Engineer: The target is a UPF0033 domain-containing protein from Shewanellaceae: MIIIDLTAYSCPYPLVQTKLNLKQLAVGDKMQLLLSDPGSRQDVPAYLKKTAYPFEIIDDNAQLLSIIVSVI

The starting antibody Fv, with heavy (HC) and light (LC) chains each numbered sequentially, is: VH: QVQLQQSGAELAKPGASVNLSCKASGYNFAIHYLHWVKQRPGQGLEWIGYILADVDLTSYNQQFKDKATLTADKSSSTAYMQLSRLTYEDSSVYYCAREGSEDRYGIQGMDVWGTGTTVTVSS VL: DVLMTQIPLSLPVSLGDQASISCRSSQNLLDSNGNTYLEWYLQKPGQSPKLLIYKASNRFSGVPDRFSGSGSGTDFTLKISRVEAEDLGVYYCFQPFQTPYTFGSGTKLEIK

Predicted structure:
Amino acid sequence: MIIIDLTAYSCPYPLVQTKLNLKQLAVGDKMQLLLSDPGSRQDVPAYLKKTAYPFEIIDDNAQLLSIIVSVI
Amino acid sequence: QVQLQQSGAELAKPGASVNLSCKASGYNFAIHYLHWVKQRPGQGLEWIGYILADVDLTSYNQQFKDKATLTADKSSSTAYMQLSRLTYEDSSVYYCAREGSEDRYGIQGMDVWGTGTTVTVSS
Amino acid sequence: DVLMTQIPLSLPVSLGDQASISCRSSQNLLDSNGNTYLEWYLQKPGQSPKLLIYKASNRFSGVPDRFSGSGSGTDFTLKISRVEAEDLGVYYCFQPFQTPYTFGSGTKLEIK
Repeated sequence: MIIIDLTAYSCPYPLVQTKLNLKQLAVGDKMQLLLSDPGSRQDVPAYLKKTAYPFEIIDDNAQLLSIIVSVI
Repeated sequence: QVQLQQSGAELAKPGASVNLSCKASGYNFAIHYLHWVKQRPGQGLEWIGYILADVDLTSYNQQFKDKATLTADKSSSTAYMQLSRLTYEDSSVYYCAREGSEDRYGIQGMDVWGTGTTVTVSS
Repeated sequence: DVLMTQIPLSLPVSLGDQASISCRSSQNLLDSNGNTYLEWYLQKPGQSPKLLIYKASNRFSGVPDRFSGSGSGTDFTLKISRVEAEDLGVYYCFQPFQTPYTFGSGTKLEIK
């Protein structure tokens, strides 16, 4: 499982990277995303819901949002 | 050079709909947020929402969620806002604005604005 | 929603004066990376708004150095060190921190 640390970046970069990585991973793969930017913390989950990618929130605190996304 | 070209003035009757356009040039349209902003005559600015065309993701001010519909066409680099069920309160100038983001580290604000589209709702 | 309060609503000045415009947010605009999500815009009569300041204190490219932004947390200030005639218009603060994004009510800079 790959870990993609996007905590240093601001929207829209983390969202665009999420899309690109999902397209490059194989069905059955998982990736972990680390997000800090308020826009990205809102928009990345919104995108995943819109596109029906399953994801699980691992950690959600003042410093970051950590989620695991499954490629289906 | 970066430009946003907005469609011409609209005159409409109450209850109608209008479609406003905002054509982008000089930058990668799909990967920049594009905002829409309302300004009533002699009044301040109200944020309507944004669209990110690359992923077809929208966010709306709740006050406009039943009024405005944001779409984009990546192939023509054009953003659209449909205003529905027009009332006299919708008479305003509507701006589109690009959010600047030249790298992965920074939002630079709404750095390029269209010239605005005036919508007049009159019986 | 984040409420943005601007003071004053109208600011008459003479050319060459220093001007100071205040903006207060109803909540902290600072993220965990130390970025403060506060912007300043100027709308000159008959024109679209133009970006002056982003991230509270960064001048946008091409903005004269007589404009400076300061503040953190919830209290922000835009200063114009020597007002020129071209500075006439309405100044707005704006928070792109939490949706819905919100503008302040505006401060009209009037030259006497």

Analyst: Every structure and effect described here rests on a computed prediction of the interface, not a measurement.

Engineer: What happens with HC Y50L, HC R104L and LC T99I together?

Analyst: The calculation disfavors them. Originally, HC Tyr50 hydrogen-bonds to target Asp43, HC Arg104 lies against target Tyr9 and Tyr13, and LC Thr99 hydrogen-bonds to target Gln42. Nonpolar side chains cannot make those bonds, which may explain the loss, but this design cannot be placed reliably and no single edit can be blamed.

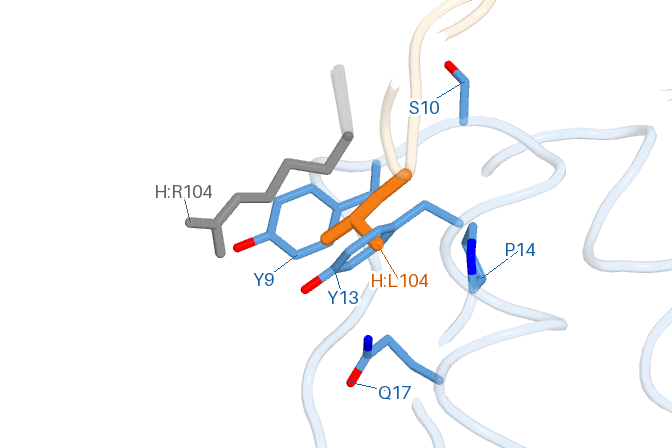
HC R104L overlaid on the earlier pose, with the old side chain gray, the new one orange, and target Tyr9, Ser10, Tyr13, Pro14 and Gln17 blue. These views use one predicted model apiece and draw its polar contacts as dashes; the text follows the consensus of the predictions, so the two can differ.

Engineer: How about HC I31L, in CDR-H1?

Analyst: It is favored and becomes the baseline. Isoleucine only grazes target Pro12, while leucine also brushes target Val16. Moving the side chain's branch outward may help it reach this nonpolar patch, though the contacts are faint.

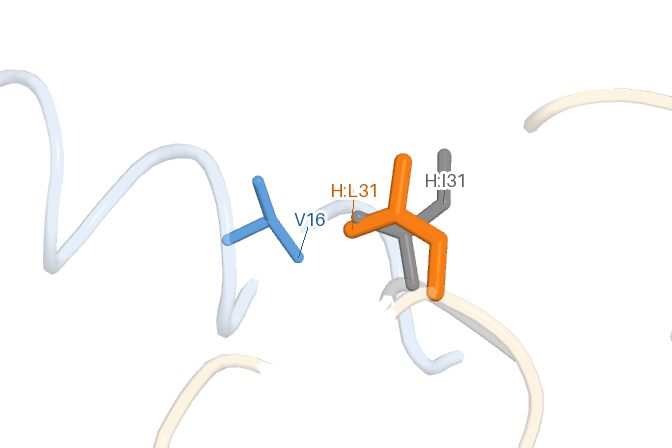
HC I31L beside target Val16.

Engineer: And HC D54E, in CDR-H2?

Analyst: The calculation favors it, so it joins the baseline. Glutamate keeps aspartate's salt bridge to target Lys19 and adds a backbone hydrogen bond to that residue. The longer side chain may let the loop sit more comfortably. Elsewhere, HC Arg104 loses contact with target Tyr13, and HC Tyr105 with target Tyr9.

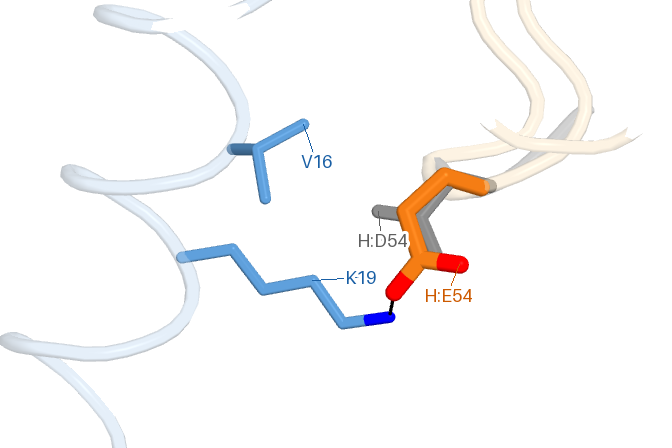
HC D54E with target Val16 and Lys19.

Engineer: What about HC Y33I, HC L52V and LC S32R?

Analyst: That design is strongly disfavored. HC Tyr33 rests on target Cys11 and Pro12 and hydrogen-bonds to target Asp43, whereas isoleucine meets target Pro12 and Tyr13 without that bond. Valine at HC 52 keeps target Pro12 but loses Leu15, and arginine at LC 32 gives up serine's bond to the backbone of target Gln63. The binder shifts, and HC Tyr50 loses its bonds to target Gln42 and Asp43. New contacts, including a salt bridge from HC Glu54 to target Lys23, apparently cannot compensate.

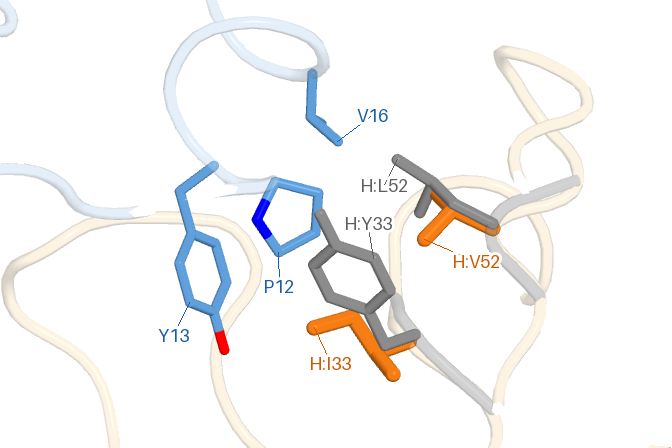
HC Y33I and L52V near target Pro12, Tyr13 and Val16, with the old binder overlaid on the new pose.

Engineer: How do HC E54Q, HC S101G and LC S32V fare?

Analyst: They are heavily disfavored by the calculation. The edits remove the charge that pairs HC Glu54 with target Lys19 and the hydroxyl that links LC Ser32 to the backbone of target Gln63. HC Ser101 has no consistent target contact, though glycine could loosen CDR-H3. With three edits and no dependable pose, the cause stays uncertain.

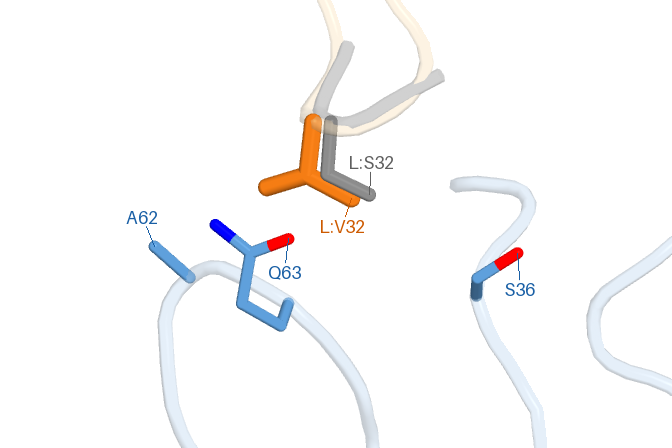
LC S32V overlaid on the earlier pose, near target Ser36, Ala62 and Gln63.

Engineer: What does HC Y50F do in CDR-H2?

Analyst: The calculation strongly disfavors it. Tyrosine presses against target Asp43 and hydrogen-bonds to both it and target Gln42, while phenylalanine hardly reaches Asp43. Only the hydroxyl is removed, so its bonding to this polar stretch of helix appears important.

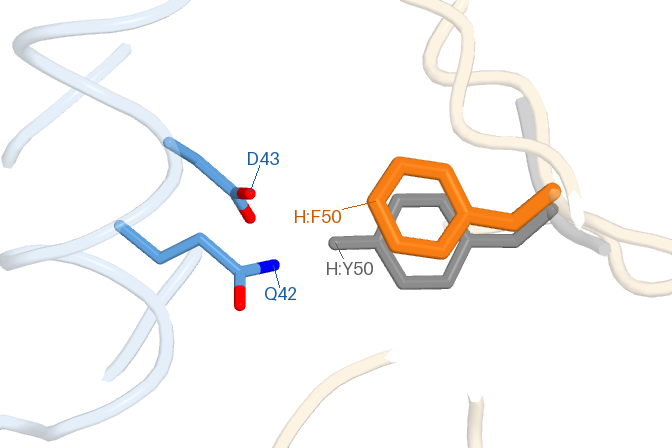
HC Y50F with target Gln42 and Asp43.

Engineer: What about HC L57F, HC G106T and LC N33K?

Analyst: This design is strongly favored, and all three edits enter the baseline. In CDR-H2, HC Leu57 contacts target Asp43 and Ala46. Phenylalanine extends that to target Leu15 and Tyr47, plausibly filling a largely nonpolar surface better. In CDR-L1, LC Lys33 keeps asparagine's bond to the backbone of target Thr7 and adds one to target Ser36. In CDR-H3, HC Thr106 skims target Ser10, where glycine has no lasting contact.

Meanwhile, HC Arg104 regains target Tyr13, HC Tyr50 loses its bond to target Gln42, and HC Glu54 trades its salt bridge for contact with target Val16. This comparison alone cannot divide the credit.

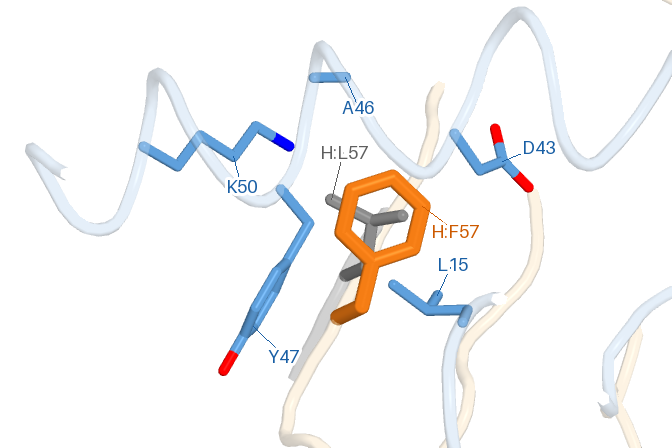
HC L57F among target Leu15, Asp43, Ala46, Tyr47 and Lys50.

Engineer: And HC R104P, in CDR-H3?

Analyst: It is disfavored. Proline preserves the backbone bond with target Ser10 and still touches target Tyr13, but loses arginine's hydrogen bond to Tyr13 and its contact with target Tyr9. HC Ile107 also leaves target Cys11, though CDR-L1 gains contacts. A long side chain with a polar tip seems better suited to spanning these tyrosines.

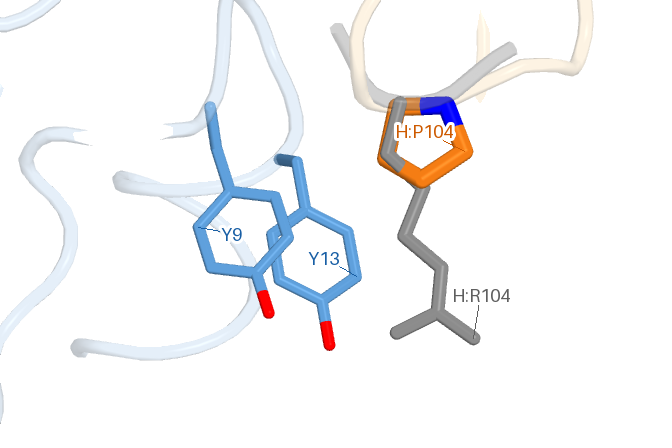
HC R104P with target Tyr9 and Tyr13.

Engineer: How does LC Q98F fare in CDR-L3?

Analyst: The calculation disfavors it. Glutamine lightly touches target Gln42, whereas phenylalanine finds no stable partner. Neighboring LC Thr99 loses its backbone bond to Gln42, suggesting that the ring disturbs the loop without adding anything.

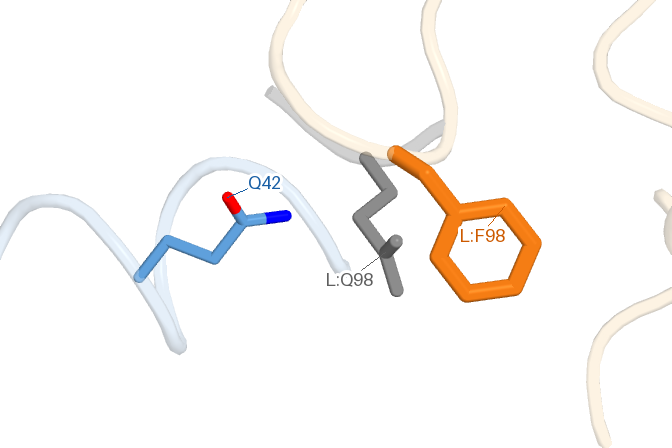
LC Q98F near target Gln42.

Engineer: What about LC Y37F, in CDR-L1?

Analyst: The calculation is essentially indifferent, and the baseline keeps tyrosine. Either ring sits against target Pro38. Unlike at HC 50, the hydroxyl appears dispensable here.

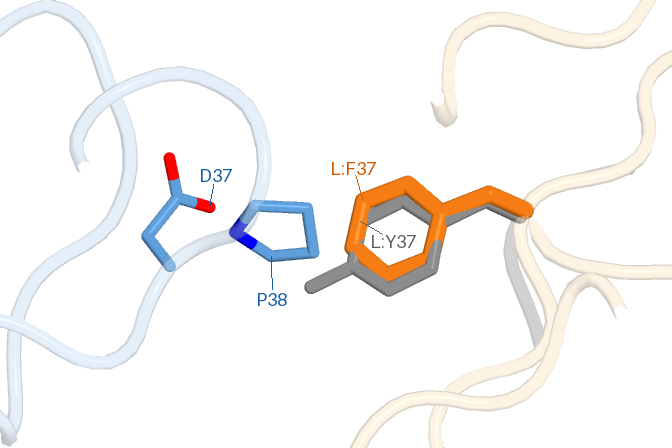
LC Y37F with target Asp37 and Pro38.

Engineer: And HC L52I, in CDR-H2?

Analyst: That edit is disfavored. Leucine bridges target Pro12 and Leu15, while isoleucine keeps only Pro12, as valine does in the earlier combination. Branching close to the backbone probably gives the wrong shape for reaching both.

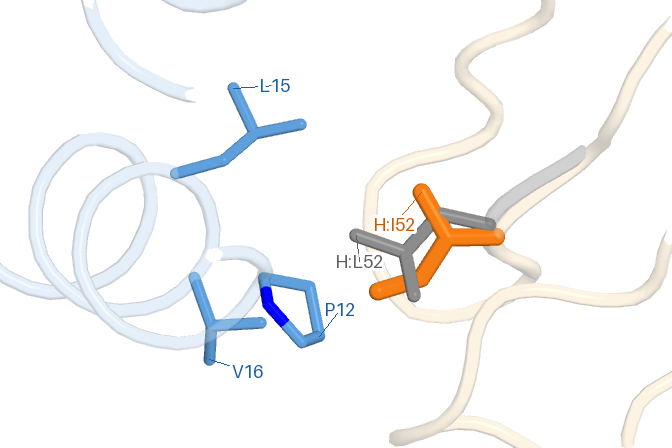
HC L52I with target Pro12, Leu15 and Val16.

Engineer: What does HC T58N do in the same loop?

Analyst: It is neither favored nor disfavored, so threonine stays. A backbone hydrogen bond to target Lys50 fades to a glancing contact, suggesting that this bond contributes little.

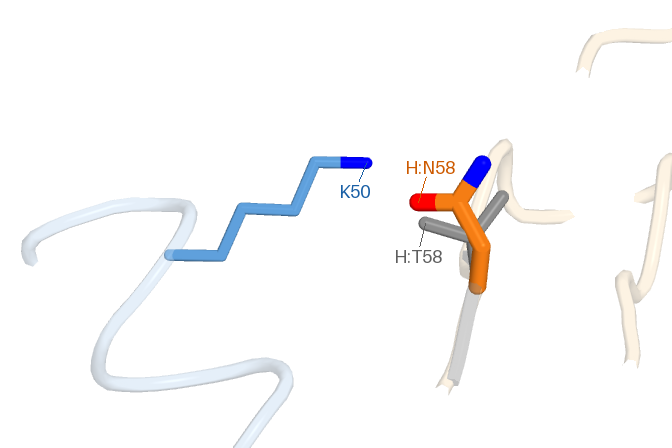
HC T58N beside target Lys50.

Engineer: How about HC F57R?

Analyst: It is strongly disfavored by the calculation. Phenylalanine nestles among target Leu15, Asp43, Ala46 and Tyr47, and the arginine design has no reliable placement to compare. A flexible, charged side chain likely suits this mostly nonpolar site poorly, despite the nearby aspartate.

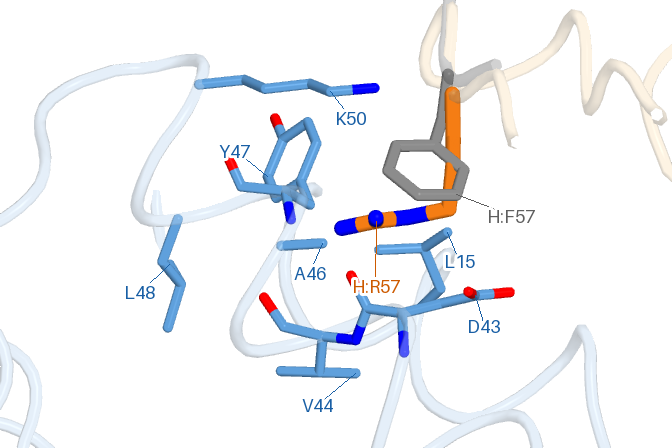
HC F57R overlaid on the earlier pose, near target Leu15, Asp43, Ala46 and Tyr47.

Engineer: What happens with LC K33Y?

Analyst: The calculation disfavors it by a wide margin. Lysine's hydrogen bonds to target Ser36 and the Thr7 backbone disappear. Tyrosine instead leans on target Ser36 and Gln63 and bonds to the Gln63 backbone. This polar site seems to prefer a slender donor that reaches Thr7 over a bulky ring.

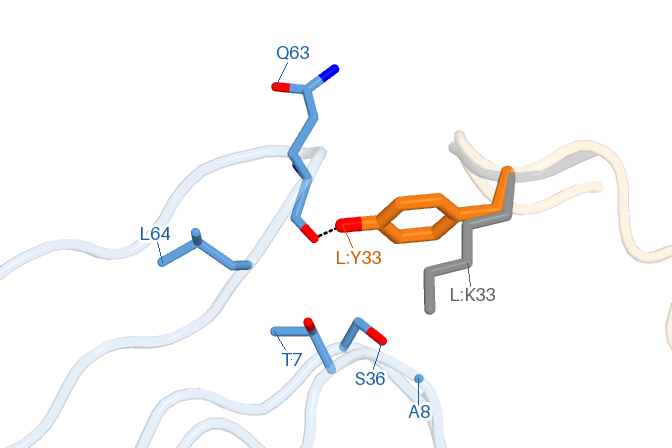
LC K33Y with target Thr7, Ala8, Ser36, Gln63 and Leu64.

Engineer: And LC K33N, restoring the starting residue?

Analyst: It is disfavored, so lysine stays. Both residues bond to target Ser36 and the Thr7 backbone, so the contacts do not explain the difference. The reversal does show that lysine itself contributes to the baseline's predicted advantage.

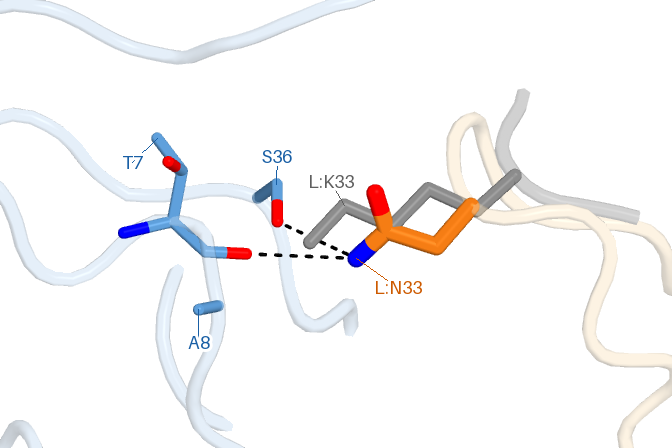
LC K33N with target Thr7, Ala8 and Ser36.

Engineer: Which design is best overall?

Analyst: The one carrying HC I31L, D54E, L57F and G106T with LC N33K. It is strongly favored over the start, and its interface is predicted with confidence: VH: QVQLQQSGAELAKPGASVNLSCKASGYNFALHYLHWVKQRPGQGLEWIGYILAEVDFTSYNQQFKDKATLTADKSSSTAYMQLSRLTYEDSSVYYCAREGSEDRYTIQGMDVWGTGTTVTVSS VL: DVLMTQIPLSLPVSLGDQASISCRSSQNLLDSKGNTYLEWYLQKPGQSPKLLIYKASNRFSGVPDRFSGSGSGTDFTLKISRVEAEDLGVYYCFQPFQTPYTFGSGTKLEIK

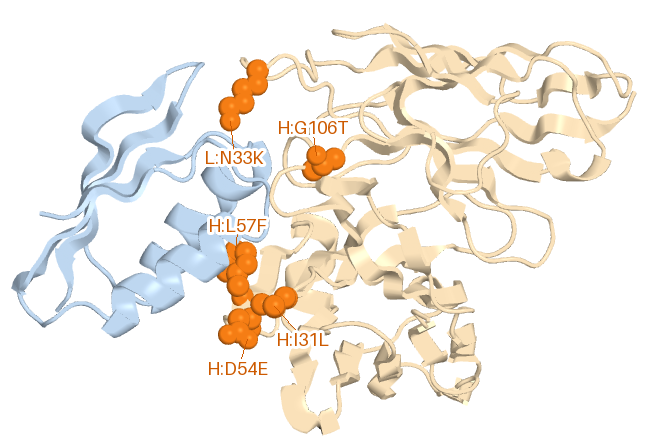
The whole final complex, with the target pale blue, the binder pale orange, and side chains that differ from the start as orange spheres.

Engineer: What does this target want from a binder?

Analyst: The predictions favor well-fitted nonpolar side chains over target Pro12, Leu15, Val16, Ala46 and Tyr47. That means leucine at HC 31 and HC 52, alongside HC Val55 and HC Phe57, although phenylalanine's advantage over leucine is never isolated. Beside that patch, they favor a tyrosine hydroxyl from HC 50 to target Asp43. HC Tyr33 also bonds to Asp43, and LC Thr99 to target Gln42, but both are changed only in combinations.

Around this core, the predictions favor arginine at HC 104 across target Tyr9 and Tyr13, and lysine at LC 33 toward target Thr7 and Ser36. They also prefer glutamate to aspartate at HC 54, though its salt bridge is absent from the final model. LC 37 accepts tyrosine or phenylalanine, and HC 58 threonine or asparagine.

The single edits most disfavored are removing the HC Tyr50 hydroxyl, putting arginine at HC 57 and putting tyrosine at LC 33. The predictions also argue against isoleucine at HC 52, proline at HC 104 and phenylalanine at LC 98.